A minibinder for a bacterial ABM domain-containing protein

The surface this binder covers on its target, a bacterial ABM domain-containing protein, runs along one face of a helix, around the loop that follows, and onto the neighbouring strands. It mixes exposed hydrophobic side chains with charges of both signs.

The target sequence is: MSKVTLKGFILVPESELELVKNELVNHKRLTLEEAGCITFSVIQNSENPLRFDVYEEFTDKASFEQHQKRVKASHWGKVTVNVERHYEIFE

The starting design, a helical binder of 88 residues, is: NLEEELEELLEILEPYKSERHVARIGSMSEEQALRAYAGIINMAREGDPGLSFEEGMSFLYAFALRFPDDPEILAELREVAEEMIANQ

Predicted starting complex, target first:
Amino acid sequence: MSKVTLKGFILVPESELELVKNELVNHKRLTLEEAGCITFSVIQNSENPLRFDVYEEFTDKASFEQHQKRVKASHWGKVTVNVERHYEIFE
Amino acid sequence: NLEEELEELLEILEPYKSERHVARIGSMSEEQALRAYAGIINMAREGDPGLSFEEGMSFLYAFALRFPDDPEILAELREVAEEMIANQ
Repeated sequence: MSKVTLKGFILVPESELELVKNELVNHKRLTLEEAGCITFSVIQNSENPLRFDVYEEFTDKASFEQHQKRVKASHWGKVTVNVERHYEIFE
Repeated sequence: NLEEELEELLEILEPYKSERHVARIGSMSEEQALRAYAGIINMAREGDPGLSFEEGMSFLYAFALRFPDDPEILAELREVAEEMIANQ
């Protein structure tokens, strides 16, 4: 019913940057395959290459929760264990 | 004529159609579908590796069916489809 929006950024340790960037390709593809995904944007910041700005929209809370469960269990989830997440969630 | 433009666009995109994407985009509210449209167009034009050629074309097909009466959207879908084909 209500759209869920997530906005923020992540900070990636320098030693893990290339690994995270490579897996981000798969993470985007898999997220776009989710039926409840409206928009998914993760863009490397032009001034700080270790920062990625994140914007996500999902059709409803159930879809967002399914996305979060998939992400936690995914290879992306494993690759990003040391990534700092700075998110705000709007319902 | 808009009907002819739509038919030509759908012929270009037909090999890539995905019933799943059509249903997904069709089930969205207009506002949600427009945001999804903007996101996919941006990824396609930027050459984002997270959007494969086939998946991008299948989304364009779904959007053409979702907005069959919007000449600006149909023109942009045609332009992006041609760009994607040229860059393959």

Nothing here is measured; structures and outcomes alike are computed predictions. Each candidate makes one replacement in the current lead, the best design so far.

The first candidate has tyrosine in place of the binder's Glu55, and in a word the prediction is worse. The glutamate, on helix 4, sits near the like charge of target Glu33. Tyrosine removes that repulsion, lies against target Leu32 and Glu33, and hydrogen bonds to the Leu32 backbone, so the contacts don't explain the loss.

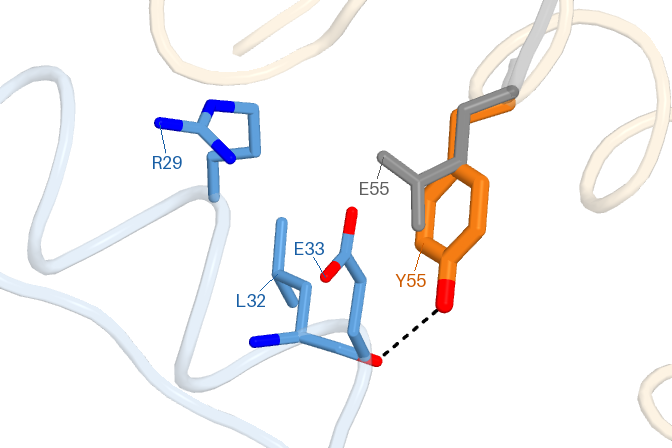
Tyrosine (orange) in place of Glu55 (gray), with target Arg29, Leu32 and Glu33 in blue. The close-ups each come from a single predicted structure, whose polar contacts are dashed; the text counts only contacts that most of the models share.

If lysine goes in place of Arg35 on binder helix 3, binding is predicted to weaken sharply. Arginine forms a salt bridge with target Glu57 and rests against Lys3 despite their like charges. With lysine the binder has no reliable placement, which suggests that arginine's reach or broad guanidinium group matters beyond its charge.

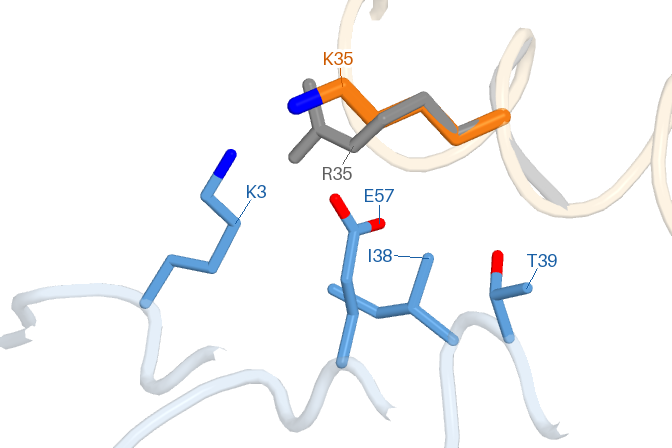
Lysine in place of Arg35, laid onto the earlier pose, with target Lys3, Ile38, Thr39 and Glu57.

For lysine in place of Arg24 on binder helix 2, the predicted effect is strongly favorable. Both side chains touch target Ala35 and hydrogen bond to the backbone of Leu32, Glu34 and Cys37, where the target helix ends. Those unchanged contacts don't explain the gain, though a compact ammonium group may fit better among the carbonyls. Binder Glu55 also settles against target Arg29. This becomes the current lead.

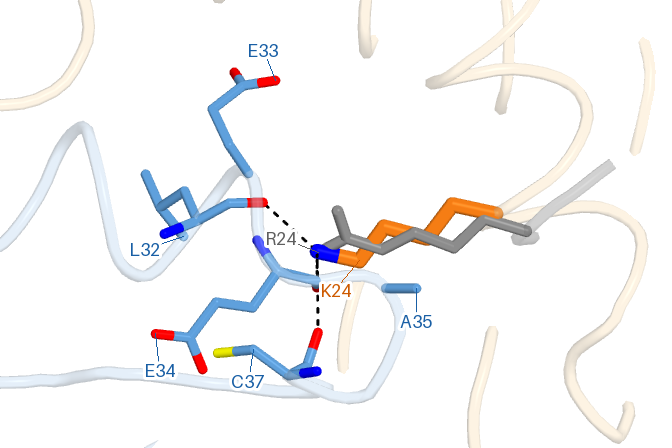
Lysine in place of Arg24, with target Leu32, Glu33, Glu34, Ala35 and Cys37.

I'd sum up glutamate in place of His21, also on binder helix 2, as much worse in the prediction. Histidine lies against target Glu33 and hydrogen bonds to it. Glutamate holds no lasting contact, probably because the two acids repel.

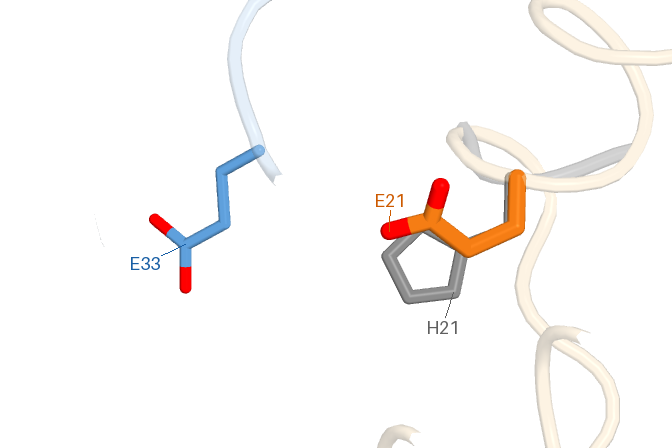
Glutamate in place of His21, with target Glu33.

Put phenylalanine in place of the binder's Lys24, and predicted binding falls steeply. The complex no longer takes a dependable shape, plausibly because the ring cannot donate the hydrogen bonds that lysine gives the target backbone.

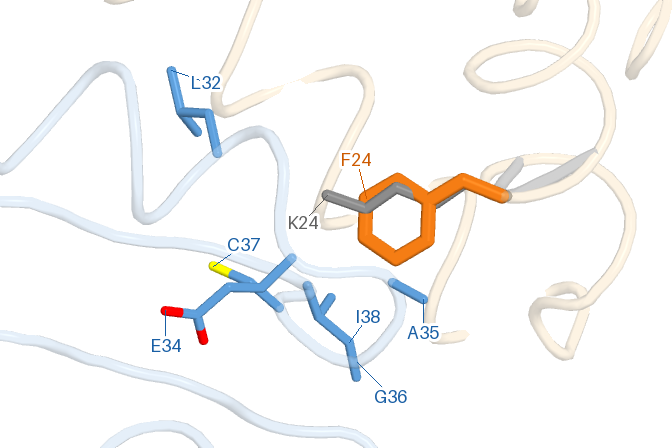
Phenylalanine in place of Lys24, laid onto the earlier pose, with target Leu32 and Glu34 through Ile38.

With methionine in place of Arg20 on binder helix 2, the computed effect is strongly unfavorable. In the current lead, arginine forms a salt bridge with target Glu33. Methionine still touches that residue, but contact apparently cannot substitute for charge pairing.

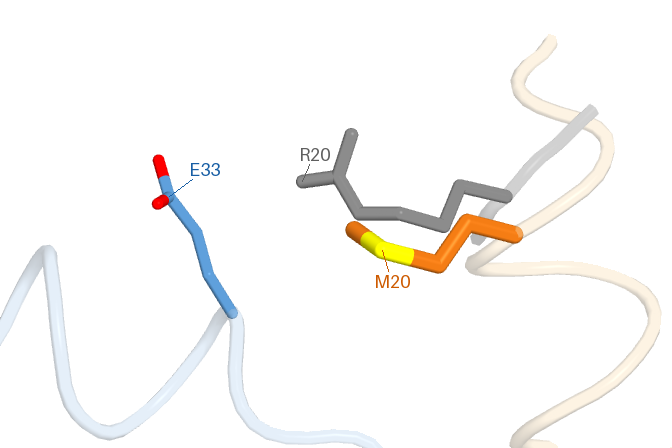
Methionine in place of Arg20, with target Glu33.

The short verdict on alanine in place of Asp48, in the loop after binder helix 3, is much worse predicted binding. Aspartate lies against target Lys28 and pairs with its charge. Alanine leaves the docking uncertain, as though that salt bridge anchors the loop.

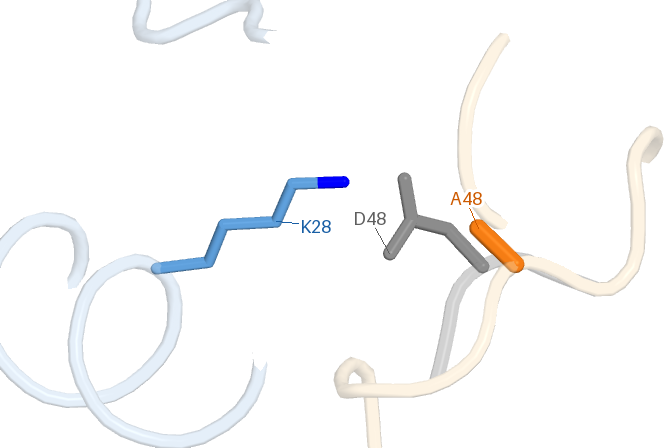
Alanine in place of Asp48, laid onto the earlier pose, with target Lys28.

If isoleucine stands in place of Met28, in the loop after binder helix 2, binding is expected to weaken greatly. Methionine covers target Ile38, whereas isoleucine only grazes target Thr59, and binder Glu55 loses its contact with target Arg29. The shorter, branched side chain probably cannot follow methionine's flexible path.

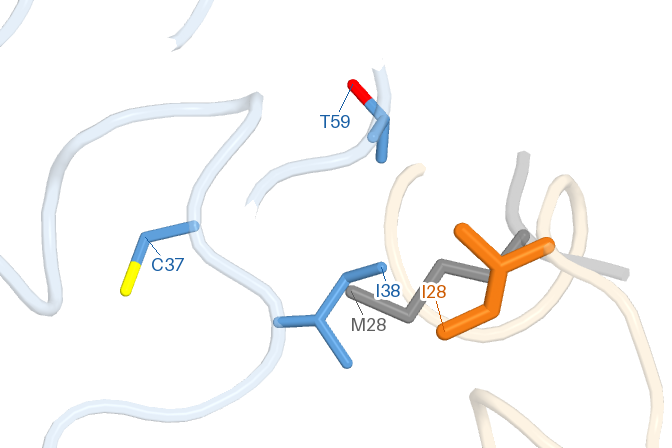
Isoleucine in place of Met28, with target Cys37, Ile38 and Thr59.

Histidine in place of the binder's Lys24 has a strongly unfavorable modelled effect, and no trustworthy arrangement emerges. Histidine can donate hydrogen bonds, but it is short and mostly neutral, and the target carbonyls seem to want the long, positive side chain of lysine or, less ideally, arginine.

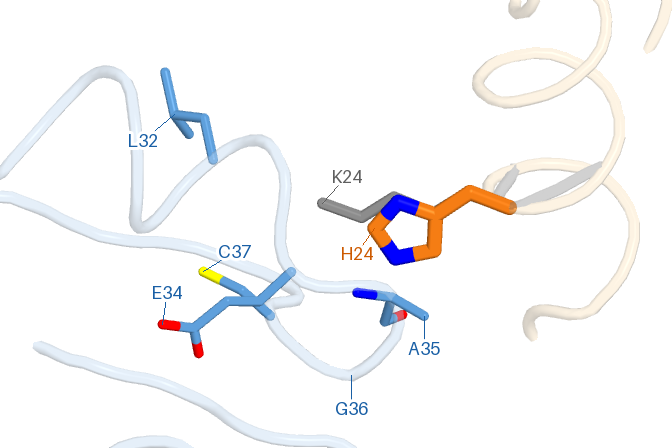
Histidine in place of Lys24, laid onto the earlier pose, with target Leu32 and Glu34 through Cys37.

Threonine in place of Met43 on binder helix 3 is, in brief, predicted to be far worse. Methionine rests on target Leu32, while the threonine variant cannot be placed with confidence. A small polar residue presumably leaves that leucine poorly covered.

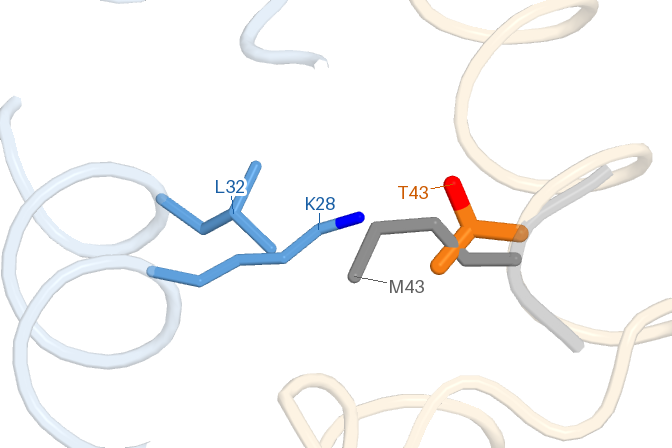
Threonine in place of Met43, laid onto the earlier pose, with target Lys28 and Leu32.

If aspartate goes in place of Gln32 on binder helix 3, binding is predicted to improve. It keeps glutamine's contact with target Ile38 and adds a salt bridge to target Lys3, while binder Arg35 gains a hydrogen bond to target Tyr55. The acid may also ease the repulsion between that lysine and arginine. Asp32 joins Lys24 in the current lead.

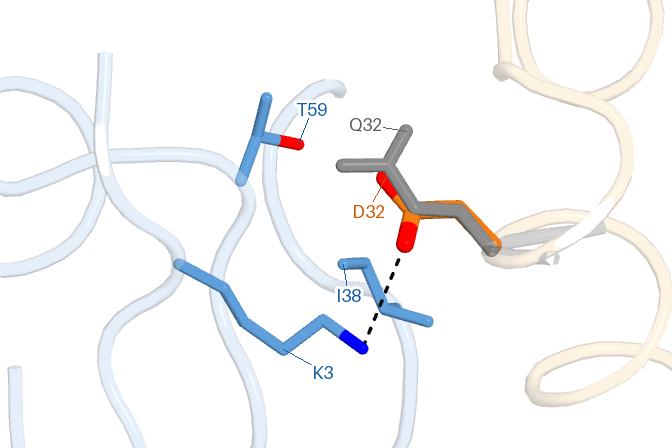
Aspartate in place of Gln32, with target Lys3, Ile38 and Thr59.

For isoleucine in place of the binder's Glu55, the predicted effect is about neutral. Both lean on target Arg29, and isoleucine removes the like charge beside target Glu33. That relief alone seems insufficient, and the current lead stands.

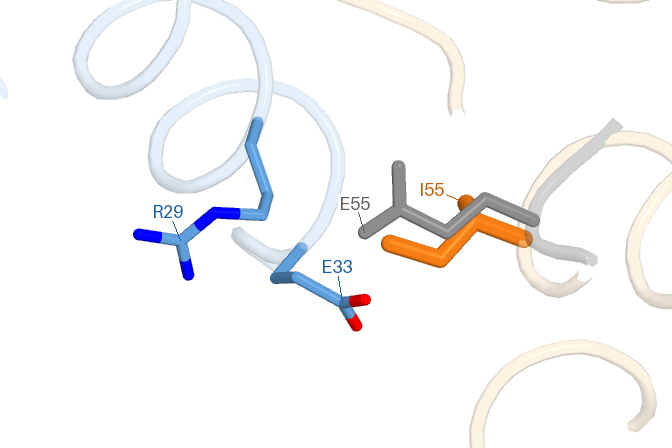
Isoleucine in place of Glu55, with target Arg29 and Glu33.

My word for glutamine in place of the binder's Glu55, going by the prediction, is better. The amide hydrogen bonds to target Glu33, which glutamate would repel, and to the Arg29 backbone, while touching Arg29 and Leu32. Elsewhere, binder Arg20 and Gly50 gain hydrogen bonds to the target backbone at Glu33 and Arg29 respectively, and binder Lys24 meets target Glu34. Supplying a donor without adding bulk likely lets the surfaces close up. Gln55 is carried forward.

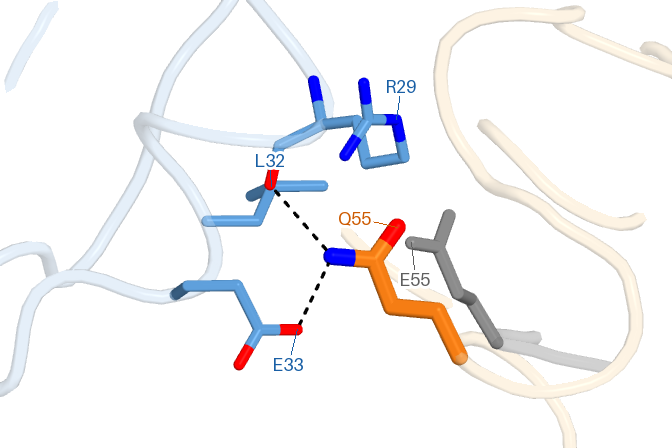
Glutamine in place of Glu55, with target Arg29, Leu32 and Glu33.

Put aspartate in place of the binder's loop residue Gly50, and modelled binding weakens sharply. Aspartate touches target Val25 and forms a salt bridge with Lys28, but glycine's backbone hydrogen bond to Arg29 disappears. Binder Asp48 and Pro49 also lose their packing against target Lys28 and Val25 respectively. The added side chain seems to unseat the loop.

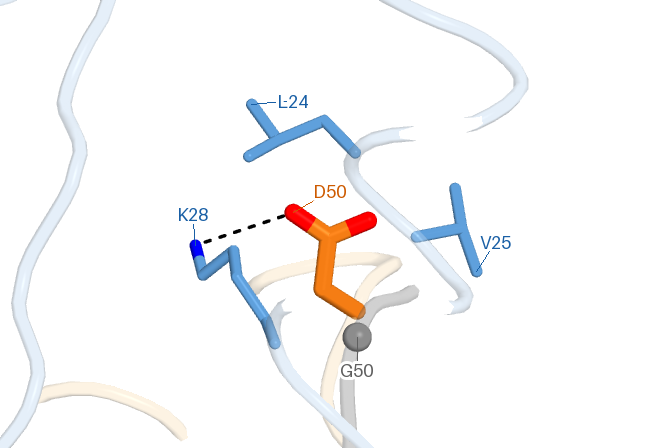
Aspartate in place of Gly50, with target Leu24, Val25 and Lys28.

Leucine in place of Phe59 on binder helix 4 has a roughly neutral computed effect. The ring's contact with target Leu32 goes, as does that of binder Gln55, and leucine finds no steady partner. These contacts appear dispensable, but the current lead keeps phenylalanine.

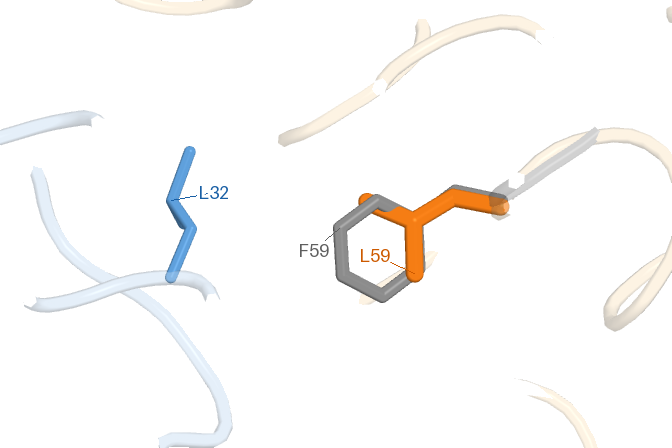
Leucine in place of Phe59, with target Leu32.

Tryptophan in place of the binder's Gln55 is, in a word, worse as modelled. It contacts target Arg29, Leu32 and Glu33 and still hydrogen bonds to Glu33, but loses the bond to the Arg29 backbone. Binder Arg20 also loses its bond to the target backbone, and binder Lys24 and Met28 come away from target Glu34 and Ile38 respectively. Bulk may shift the whole binder, which could account for tyrosine too.

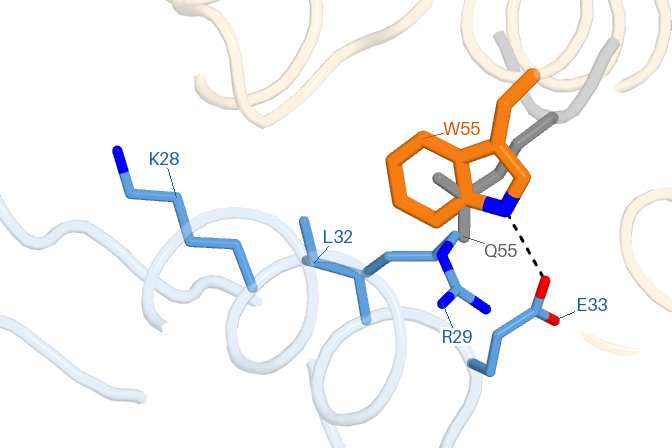
Tryptophan in place of Gln55, with target Lys28, Arg29, Leu32 and Glu33.

The best design of the series carries lysine in place of Arg24, aspartate in place of Gln32 and glutamine in place of Glu55. It is predicted to bind far better than the start, with a confidently modelled interface.

Its sequence is: NLEEELEELLEILEPYKSERHVAKIGSMSEEDALRAYAGIINMAREGDPGLSFEQGMSFLYAFALRFPDDPEILAELREVAEEMIANQ

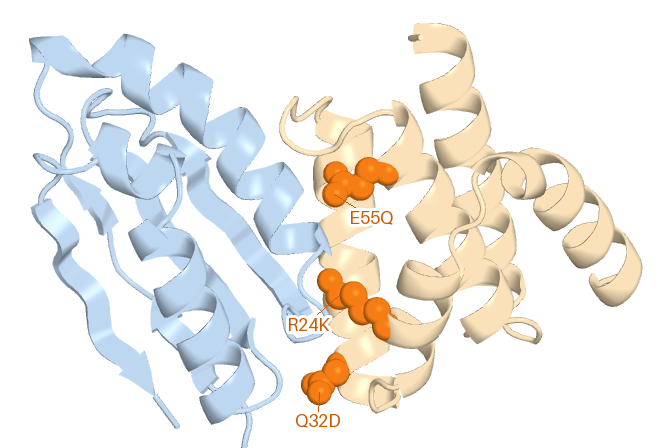
The whole final complex, with the target pale blue, the binder pale orange and the side chains that differ from the start as orange spheres.

Against this target, the predictions favor lysine at binder position 24, bonding to the carbonyls at the end of the target helix. They favor hydrogen bond donors around target Glu33, supplied by Arg20, His21 and Gln55, and opposite charges for target Lys3, Glu57 and Lys28, supplied by Asp32, Arg35 and Asp48 respectively. Flexible methionines at binder positions 28 and 43 cover target Ile38 and Leu32, and glycine at 50 appears to let the backbones meet, while position 59 tolerates leucine. The things to avoid in the binder are rings at 24, large aromatics at 55, acids at 21 or 50, shorter branched residues for those methionines, lysine at 35, and loss of the charges at 20 and 48.